Scientist: The target is chicken TBC1 domain family member 23 (TBC1D23): QLPADLRAKVWKIALNVVGKGDSLASWDGCLDLPEQSIIHKDCQELIDRLSVPEDEKSVLLLDIESVITFYCKSRNVKYSSCLGWIHLLRPLVHLRLPRSDLYNCFYAIMNKYIPRDCFLKGRPFHLFRLLLQYHEPELCSFLDTKKMTPDSYALNWLGSLFSYYCSTEVTQAIWDGYLQQA

The starting antibody Fv is: VH: EVQLVQSGAEVKKPGESLKISCKGSGYSFTKYWIGWVRQMPGKGLEWMGMIYPEDEDEKYSPSFQGQVTISADKSITTAYLQWSSLKASDTAMYYCARLDYWEYGWFDPWGQGTLVTVSS VL: DIVMTQTPLSSPVTLGQPASISCRSSQSLVHTEGNTYLSWLQQRPGQPPRLLIYKISNRFSGVPDRFSGSGAGTDFTLKISRVEAEDVGVYYCMQATHLPLTFGGGTKVEIK

Backbone model:
Amino acid sequence: QLPADLRAKVWKIALNVVGKGDSLASWDGCLDLPEQSIIHKDCQELIDRLSVPEDEKSVLLLDIESVITFYCKSRNVKYSSCLGWIHLLRPLVHLRLPRSDLYNCFYAIMNKYIPRDCFLKGRPFHLFRLLLQYHEPELCSFLDTKKMTPDSYALNWLGSLFSYYCSTEVTQAIWDGYLQQA
Amino acid sequence: EVQLVQSGAEVKKPGESLKISCKGSGYSFTKYWIGWVRQMPGKGLEWMGMIYPEDEDEKYSPSFQGQVTISADKSITTAYLQWSSLKASDTAMYYCARLDYWEYGWFDPWGQGTLVTVSS
Amino acid sequence: DIVMTQTPLSSPVTLGQPASISCRSSQSLVHTEGNTYLSWLQQRPGQPPRLLIYKISNRFSGVPDRFSGSGAGTDFTLKISRVEAEDVGVYYCMQATHLPLTFGGGTKVEIK
Repeated sequence: QLPADLRAKVWKIALNVVGKGDSLASWDGCLDLPEQSIIHKDCQELIDRLSVPEDEKSVLLLDIESVITFYCKSRNVKYSSCLGWIHLLRPLVHLRLPRSDLYNCFYAIMNKYIPRDCFLKGRPFHLFRLLLQYHEPELCSFLDTKKMTPDSYALNWLGSLFSYYCSTEVTQAIWDGYLQQA
Repeated sequence: EVQLVQSGAEVKKPGESLKISCKGSGYSFTKYWIGWVRQMPGKGLEWMGMIYPEDEDEKYSPSFQGQVTISADKSITTAYLQWSSLKASDTAMYYCARLDYWEYGWFDPWGQGTLVTVSS
Repeated sequence: DIVMTQTPLSSPVTLGQPASISCRSSQSLVHTEGNTYLSWLQQRPGQPPRLLIYKISNRFSGVPDRFSGSGAGTDFTLKISRVEAEDVGVYYCMQATHLPLTFGGGTKVEIK
């Protein structure tokens, strides 16, 4: 488990983003997506739950909203609250990274560690249910009787790299081990 | 020593596809952007775009967005520039260059260049 | 896009005399983190470009001390204190503060 004061440096090295630079340099600074109010609301809710000084919250809010906005523009994707991106950003925000590092780490996580079909009813969720059926058939049967599909209970885990149901401290401990795996 | 070695000169006809390469050696390939720069005959330098091989993040100049594809294969430390359908106006010298974007904001080294000639 | 304007377009110089090349950007090149990512490149006839100066005034490894860079904000200068025969070529300024990366139009230095 990493010392907390070294975590930001170690994660940047593990994600291989130290030399990536300011990926937001091409962004016009406009927070003008059709779904921008949803992005803003989700970012505000994250900031409100953080234990940071009030004078830092407005800068952090702008940084987080900028990261999501530019990612959507760069990847031509529409933001939705159910994608779980806020939960991916939460452990990174606690590292107190400059905006460019925050974006680069987020981009790297999205492209290296989040399965492409995690946000659709696809093979990862189907495979997960098959493994659950094999190893825990009674639990799988119980979930079926409650009409709980794999995407209803596993989406938040896979889409958030296990952040969704964990405290920031627990999530960071998991990521300390996981991100250092090749 | 740090080197970028490009594929050889190409003579093509309009409408043909082309993929040219830039092989890096002597450094950690995935820790730097690789950029592509066009120099039309008798003209200056134009940045076309760049790729970060680790996560395949691609940036394109607006002038070249949709005109070319930049890619990389980190297993063989090689970057590529690709056209699906060449035009006579694509006749130029093409350089790859390594960019240390964050610390210094500069290109070094440069590849030797690949001359592409497109004529009927 | 940031326009980089170089003057003069051509600089014929007597051997051993100084040369001065100007580069002006359409916007400030000071990055929000404080650095100014302005570089100077040399392209000798028939060769790829070569880095001379980075971050306004820092000479790259192996570059002779007769090359110096100066400037701030939007106005930058490359000086060659005593032009030698090997200095013939085209010189470009380049900015990396903003995307797309952009180059000046070039200045041809040649011996009279």

How does it sit?

Colleague: Every structure and binding effect here is computed, not measured. Numbering is sequential along each chain; H: and L: mark the heavy and light chains, and unprefixed residues are the target's.

The interface centres on a target loop bearing Lys20. H:Asp55 and H:Asp57 form salt bridges with that lysine, while H:Trp33, H:Tyr52 and H:Tyr101 surround it. H:Glu54 pairs with Lys112, and L:His31 hydrogen-bonds to Asp22.

Scientist: Judge the variant with H:Y52M, H:D55R and H:D57E: does predicted binding drop?

Colleague: Yes, sharply. All three original CDR-H2 residues touch Lys20, and H:Tyr52 also hydrogen-bonds to the Asn16 backbone. The variant has no reliable pose. Arginine may repel the lysine, but the three effects cannot be separated.

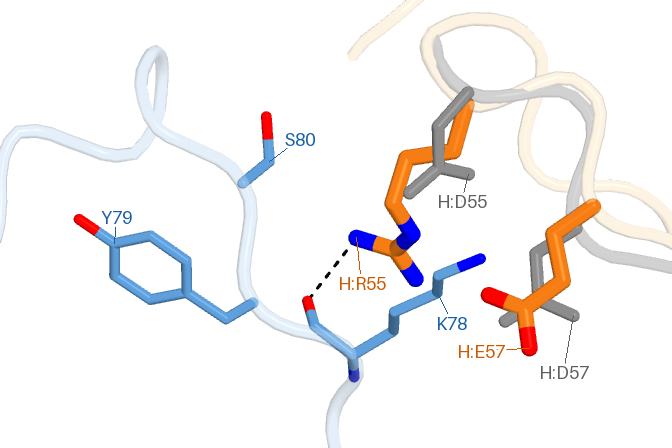
H:D55R and H:D57E near Lys78, Tyr79 and Ser80, with the old binder overlaid on the new pose, old side chains gray, new ones orange and target residues blue. Here and below, any dashes link polar atoms that lie close in one sampled model; the text counts only contacts that most of the models share.

Scientist: Is H:Y52F with H:D57Y worse at binding than the baseline?

Colleague: Yes, it is predicted to be far worse, and its placement is uncertain. Phenylalanine lacks the hydroxyl for bonding to Asn16, and tyrosine lacks the charge for pairing with Lys20. Either loss could matter.

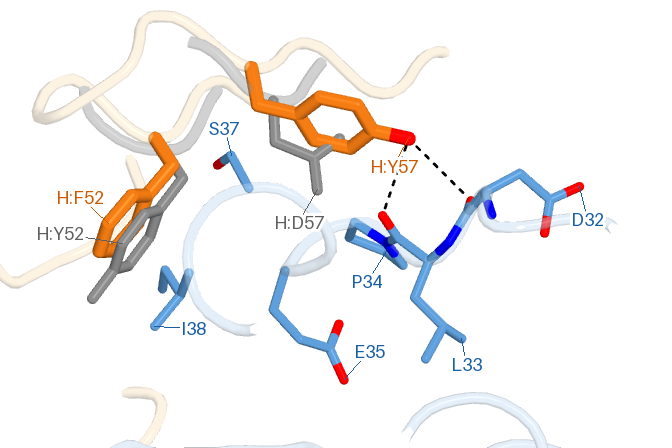
H:Y52F and H:D57Y near Asp32, Leu33 and Glu35, with the old binder overlaid on the new pose.

Scientist: How does L:T97M compare with the baseline in affinity?

Colleague: The predictions match closely. This CDR-L3 threonine only grazes Ala25, and methionine finds no lasting contact. H:Asp55 and H:Lys59 gain hydrogen bonds to Asn111 and Ser23, respectively, without evident benefit. The start remains the baseline.

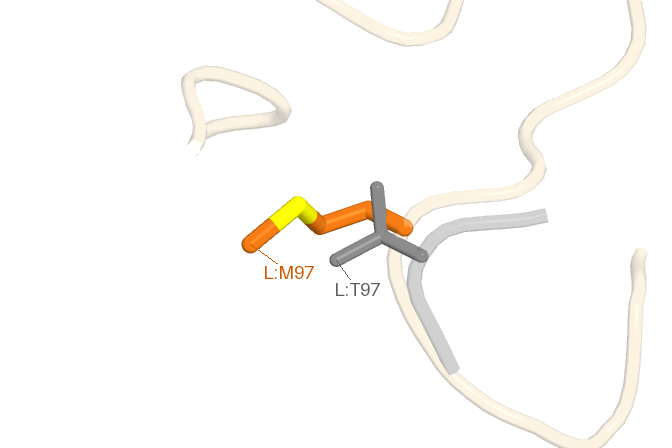
L:T97M, with no target residue close enough to show.

Scientist: Does combining H:K31S, H:Y52W and L:T32R lose affinity?

Colleague: No, it gains predicted affinity and becomes the baseline. H:Trp52 keeps the hydrogen bond to the Asn16 backbone and lies against Val17 and Gly19 as well as Lys20. H:Ser31 brushes Asn16, as the lysine does. L:Arg32 replaces a threonine with no stable contact and sits near the similarly charged Arg99. The broader ring is a plausible source of the gain, though this step doesn't isolate it.

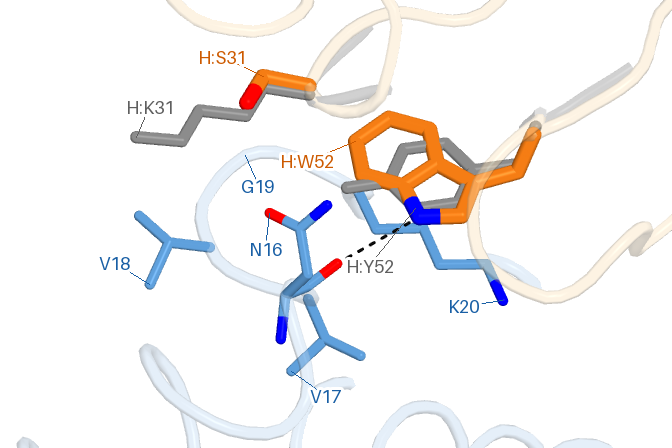
H:Y52W and H:K31S beside the target stretch from Asn16 to Lys20.

Scientist: Judge H:S31K, H:D57R and L:R32T together: does binding drop?

Colleague: Yes, predicted binding falls steeply, with no dependable pose. Two changes restore starting residues. The other replaces an aspartate that pairs with Lys20 and rests against Tyr107, probably turning attraction into repulsion.

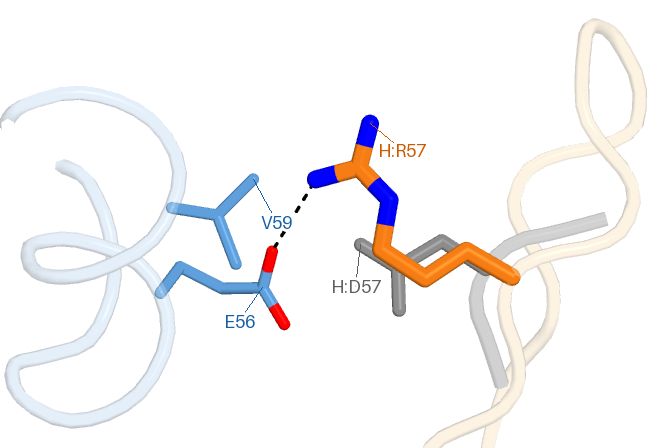
H:D57R near Glu56 and Val59, with the old binder overlaid on the new pose.

Scientist: Is H:D57P, again with H:S31K and L:R32T, worse than the baseline?

Colleague: Yes, far worse in the prediction, and again no pose is trustworthy. Proline cannot form the Lys20 salt bridge and may distort CDR-H2, although the two reversions could contribute.

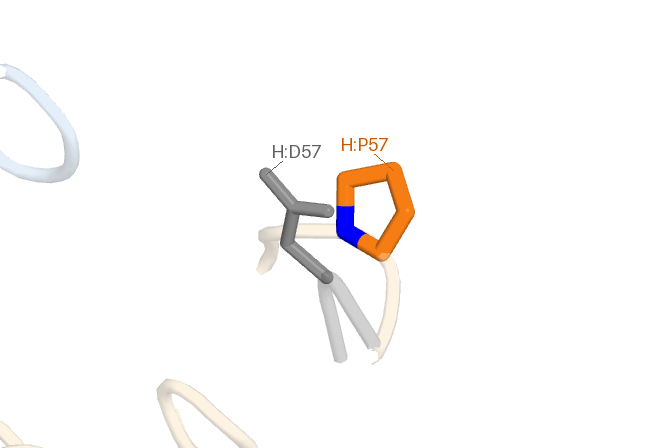
H:D57P, with the old binder overlaid on the new pose and no target residue close enough to show.

Scientist: How does H:D55S with H:S31K and L:R32T compare?

Colleague: It falls short of the baseline's predicted affinity. H:Asp55 pairs with Lys20 and touches Tyr107 and Ala108. The variant sits differently: its serine skims the target's Pro53, Asp55 and Glu56, H:Lys31 meets Arg96, and L:Thr32 has no consistent partner. That shift suggests the salt bridge helps hold the antibody in place.

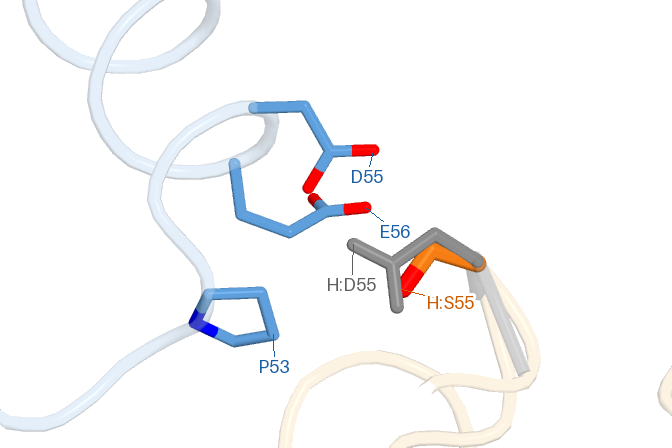
H:D55S near the target's Pro53, Asp55 and Glu56, with the old binder overlaid on the new pose.

Scientist: Does H:W102Q lose affinity?

Colleague: No, computed affinity rises, and the change joins the baseline. This CDR-H3 tryptophan contacts Gly21 and Asp22 in the start, but by this step only brushes Gly19. Glutamine settles against Gly19, and their backbones form a hydrogen bond. A slimmer side chain may let the two loops approach more closely.

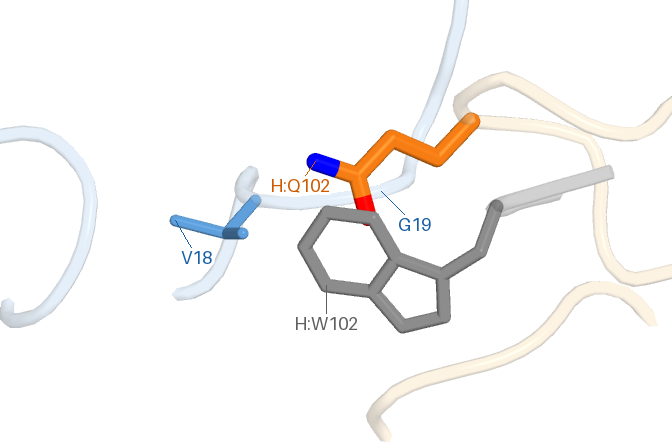
H:W102Q beside Val18 and Gly19.

Scientist: Judge H:W52K: does binding drop?

Colleague: Yes, a large drop is predicted, with no clear pose. Tryptophan bonds to Asn16 and covers Val17, Gly19 and Lys20. Lysine lacks that flat surface and would bring positive charge near Lys20, both plausible costs.

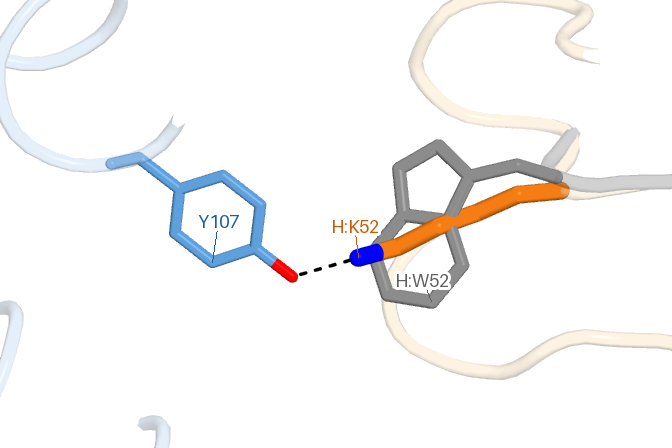
H:W52K near Tyr107, with the old binder overlaid on the new pose.

Scientist: Is H:W52L worse at binding than the baseline?

Colleague: Yes, it is expected to be much worse, and its contacts are uncertain. Leucine is hydrophobic and uncharged, so repulsion cannot explain this loss. The position seems to need a ring, the hydrogen bond that ring presents to Asn16, or both.

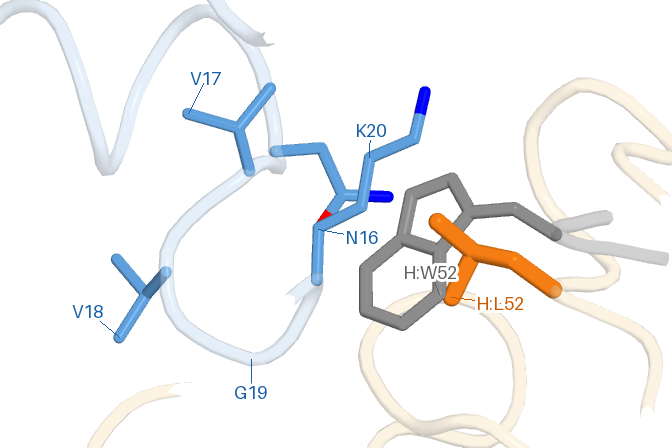
H:W52L beside the target stretch from Asn16 to Lys20.

Scientist: How does H:D57Y alone compare with the baseline?

Colleague: Its predicted affinity falls short. Tyrosine still touches Lys20 and Tyr107, reaches Ser23 and hydrogen-bonds to Tyr103, while H:Lys59 and H:Tyr101 gain hydrogen bonds too. But one Lys20 salt bridge disappears, and L:His31 loses its hold on Asp22. Those losses apparently outweigh the added contacts.

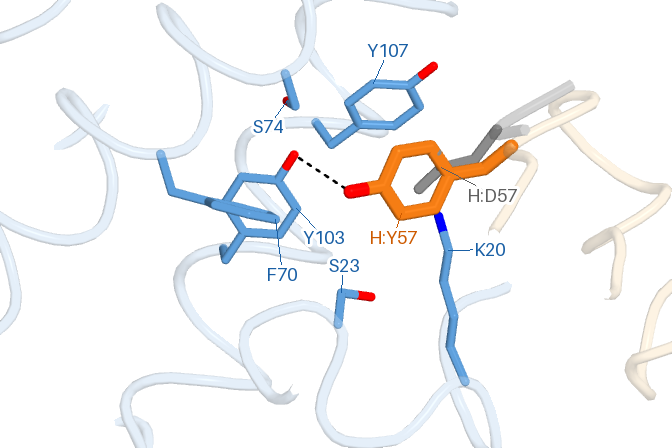
H:D57Y among Lys20, Ser23, Tyr103 and Tyr107.

Scientist: Does H:E54S with H:Q102H lose affinity?

Colleague: No, modelled affinity improves, and both changes enter the baseline. Serine keeps a hydrogen bond to Asn16 and replaces glutamate's salt bridge to Lys112 with a hydrogen bond. Histidine gives up the backbone bond to Gly19 but lies against both Val18 and Gly19. These trades don't clearly explain the gain, and neither change can take sole credit.

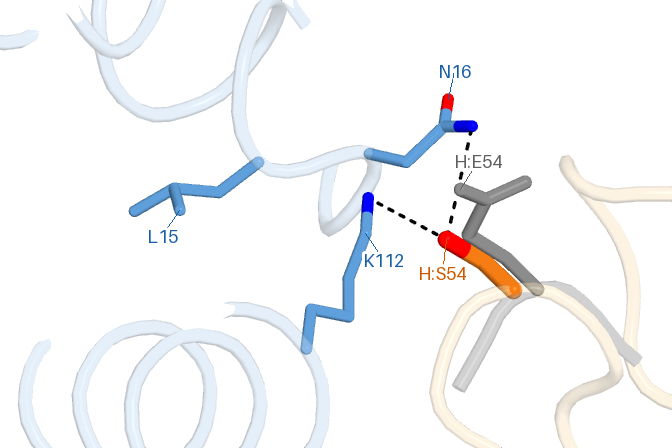
H:E54S beside Leu15, Asn16 and Lys112.

Scientist: Judge H:D55E, L:R32G and L:T97V together: does binding drop?

Colleague: Yes, predicted binding drops heavily, leaving no convincing pose. H:Asp55 pairs with Lys20 while fitting against Tyr107, Ala108 and Lys112, so glutamate may be too long despite keeping the charge. The light-chain changes remove the arginine near Arg99 and the threonine grazing Ala25, and may share responsibility.

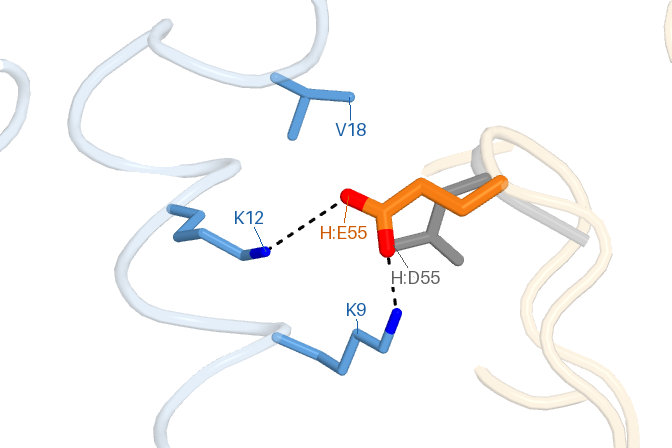
H:D55E near Lys9, Lys12 and Val18, with the old binder overlaid on the new pose.

Scientist: Is H:H102D with L:R32E worse than the baseline?

Colleague: Yes, predicted binding is weaker, so neither is kept. Aspartate touches Gly19 and Gly21 but misses Val18. Glutamate removes the positive charge near Arg99 without finding a stable partner. Despite some gains elsewhere, H:Tyr101 no longer rests against Lys20, nor L:His31 against Asp22. Added negative charge may suit the surroundings of Asp22 poorly.

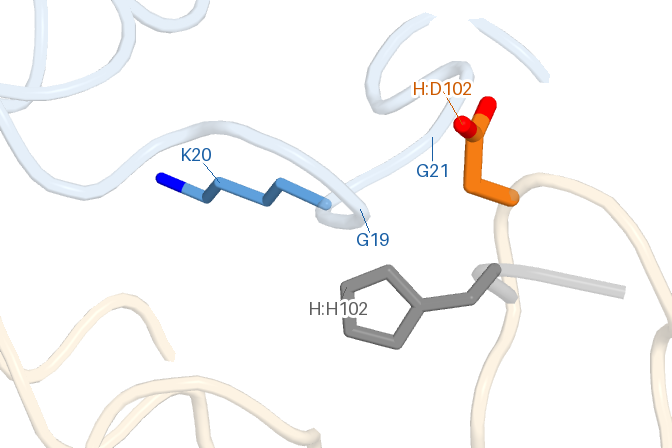
H:H102D near Gly19, Lys20 and Gly21, with the old binder overlaid on the new pose.

Scientist: Which design is best overall?

Colleague: The one carrying H:K31S, H:Y52W, H:E54S, H:W102H and L:T32R. It is predicted to bind far better than the start, with moderate confidence in its interface: VH: EVQLVQSGAEVKKPGESLKISCKGSGYSFTSYWIGWVRQMPGKGLEWMGMIWPSDEDEKYSPSFQGQVTISADKSITTAYLQWSSLKASDTAMYYCARLDYHEYGWFDPWGQGTLVTVSS VL: DIVMTQTPLSSPVTLGQPASISCRSSQSLVHREGNTYLSWLQQRPGQPPRLLIYKISNRFSGVPDRFSGSGAGTDFTLKISRVEAEDVGVYYCMQATHLPLTFGGGTKVEIK

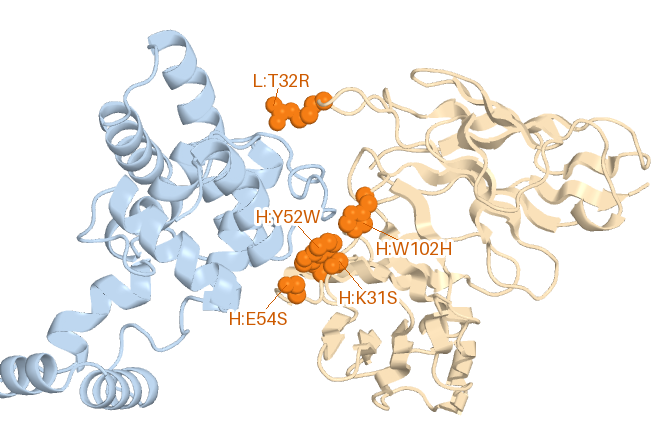
The whole final complex, with the target pale blue, the binder pale orange and side chains that differ from the start as orange spheres.

Scientist: What does this target want from a binder?

Colleague: The predictions favor enclosing Lys20 with two short acids, H:Asp55 and H:Asp57, and the rings of H:Trp33, H:Trp52 and H:Tyr101. At H:52 they prefer an aromatic side chain that can donate a hydrogen bond to the Asn16 backbone.

Around that core, they favor a small polar serine at H:54 together with histidine at H:102, where glutamine also does better than bulky tryptophan. L:His31 supports the edge at Asp22, while L:97 tolerates methionine.

They argue against lysine or leucine at H:52 and against trading the H:Asp57 salt bridge for a wider contact surface. Every variant that replaces either aspartate has weaker predicted binding, although most carry other changes too.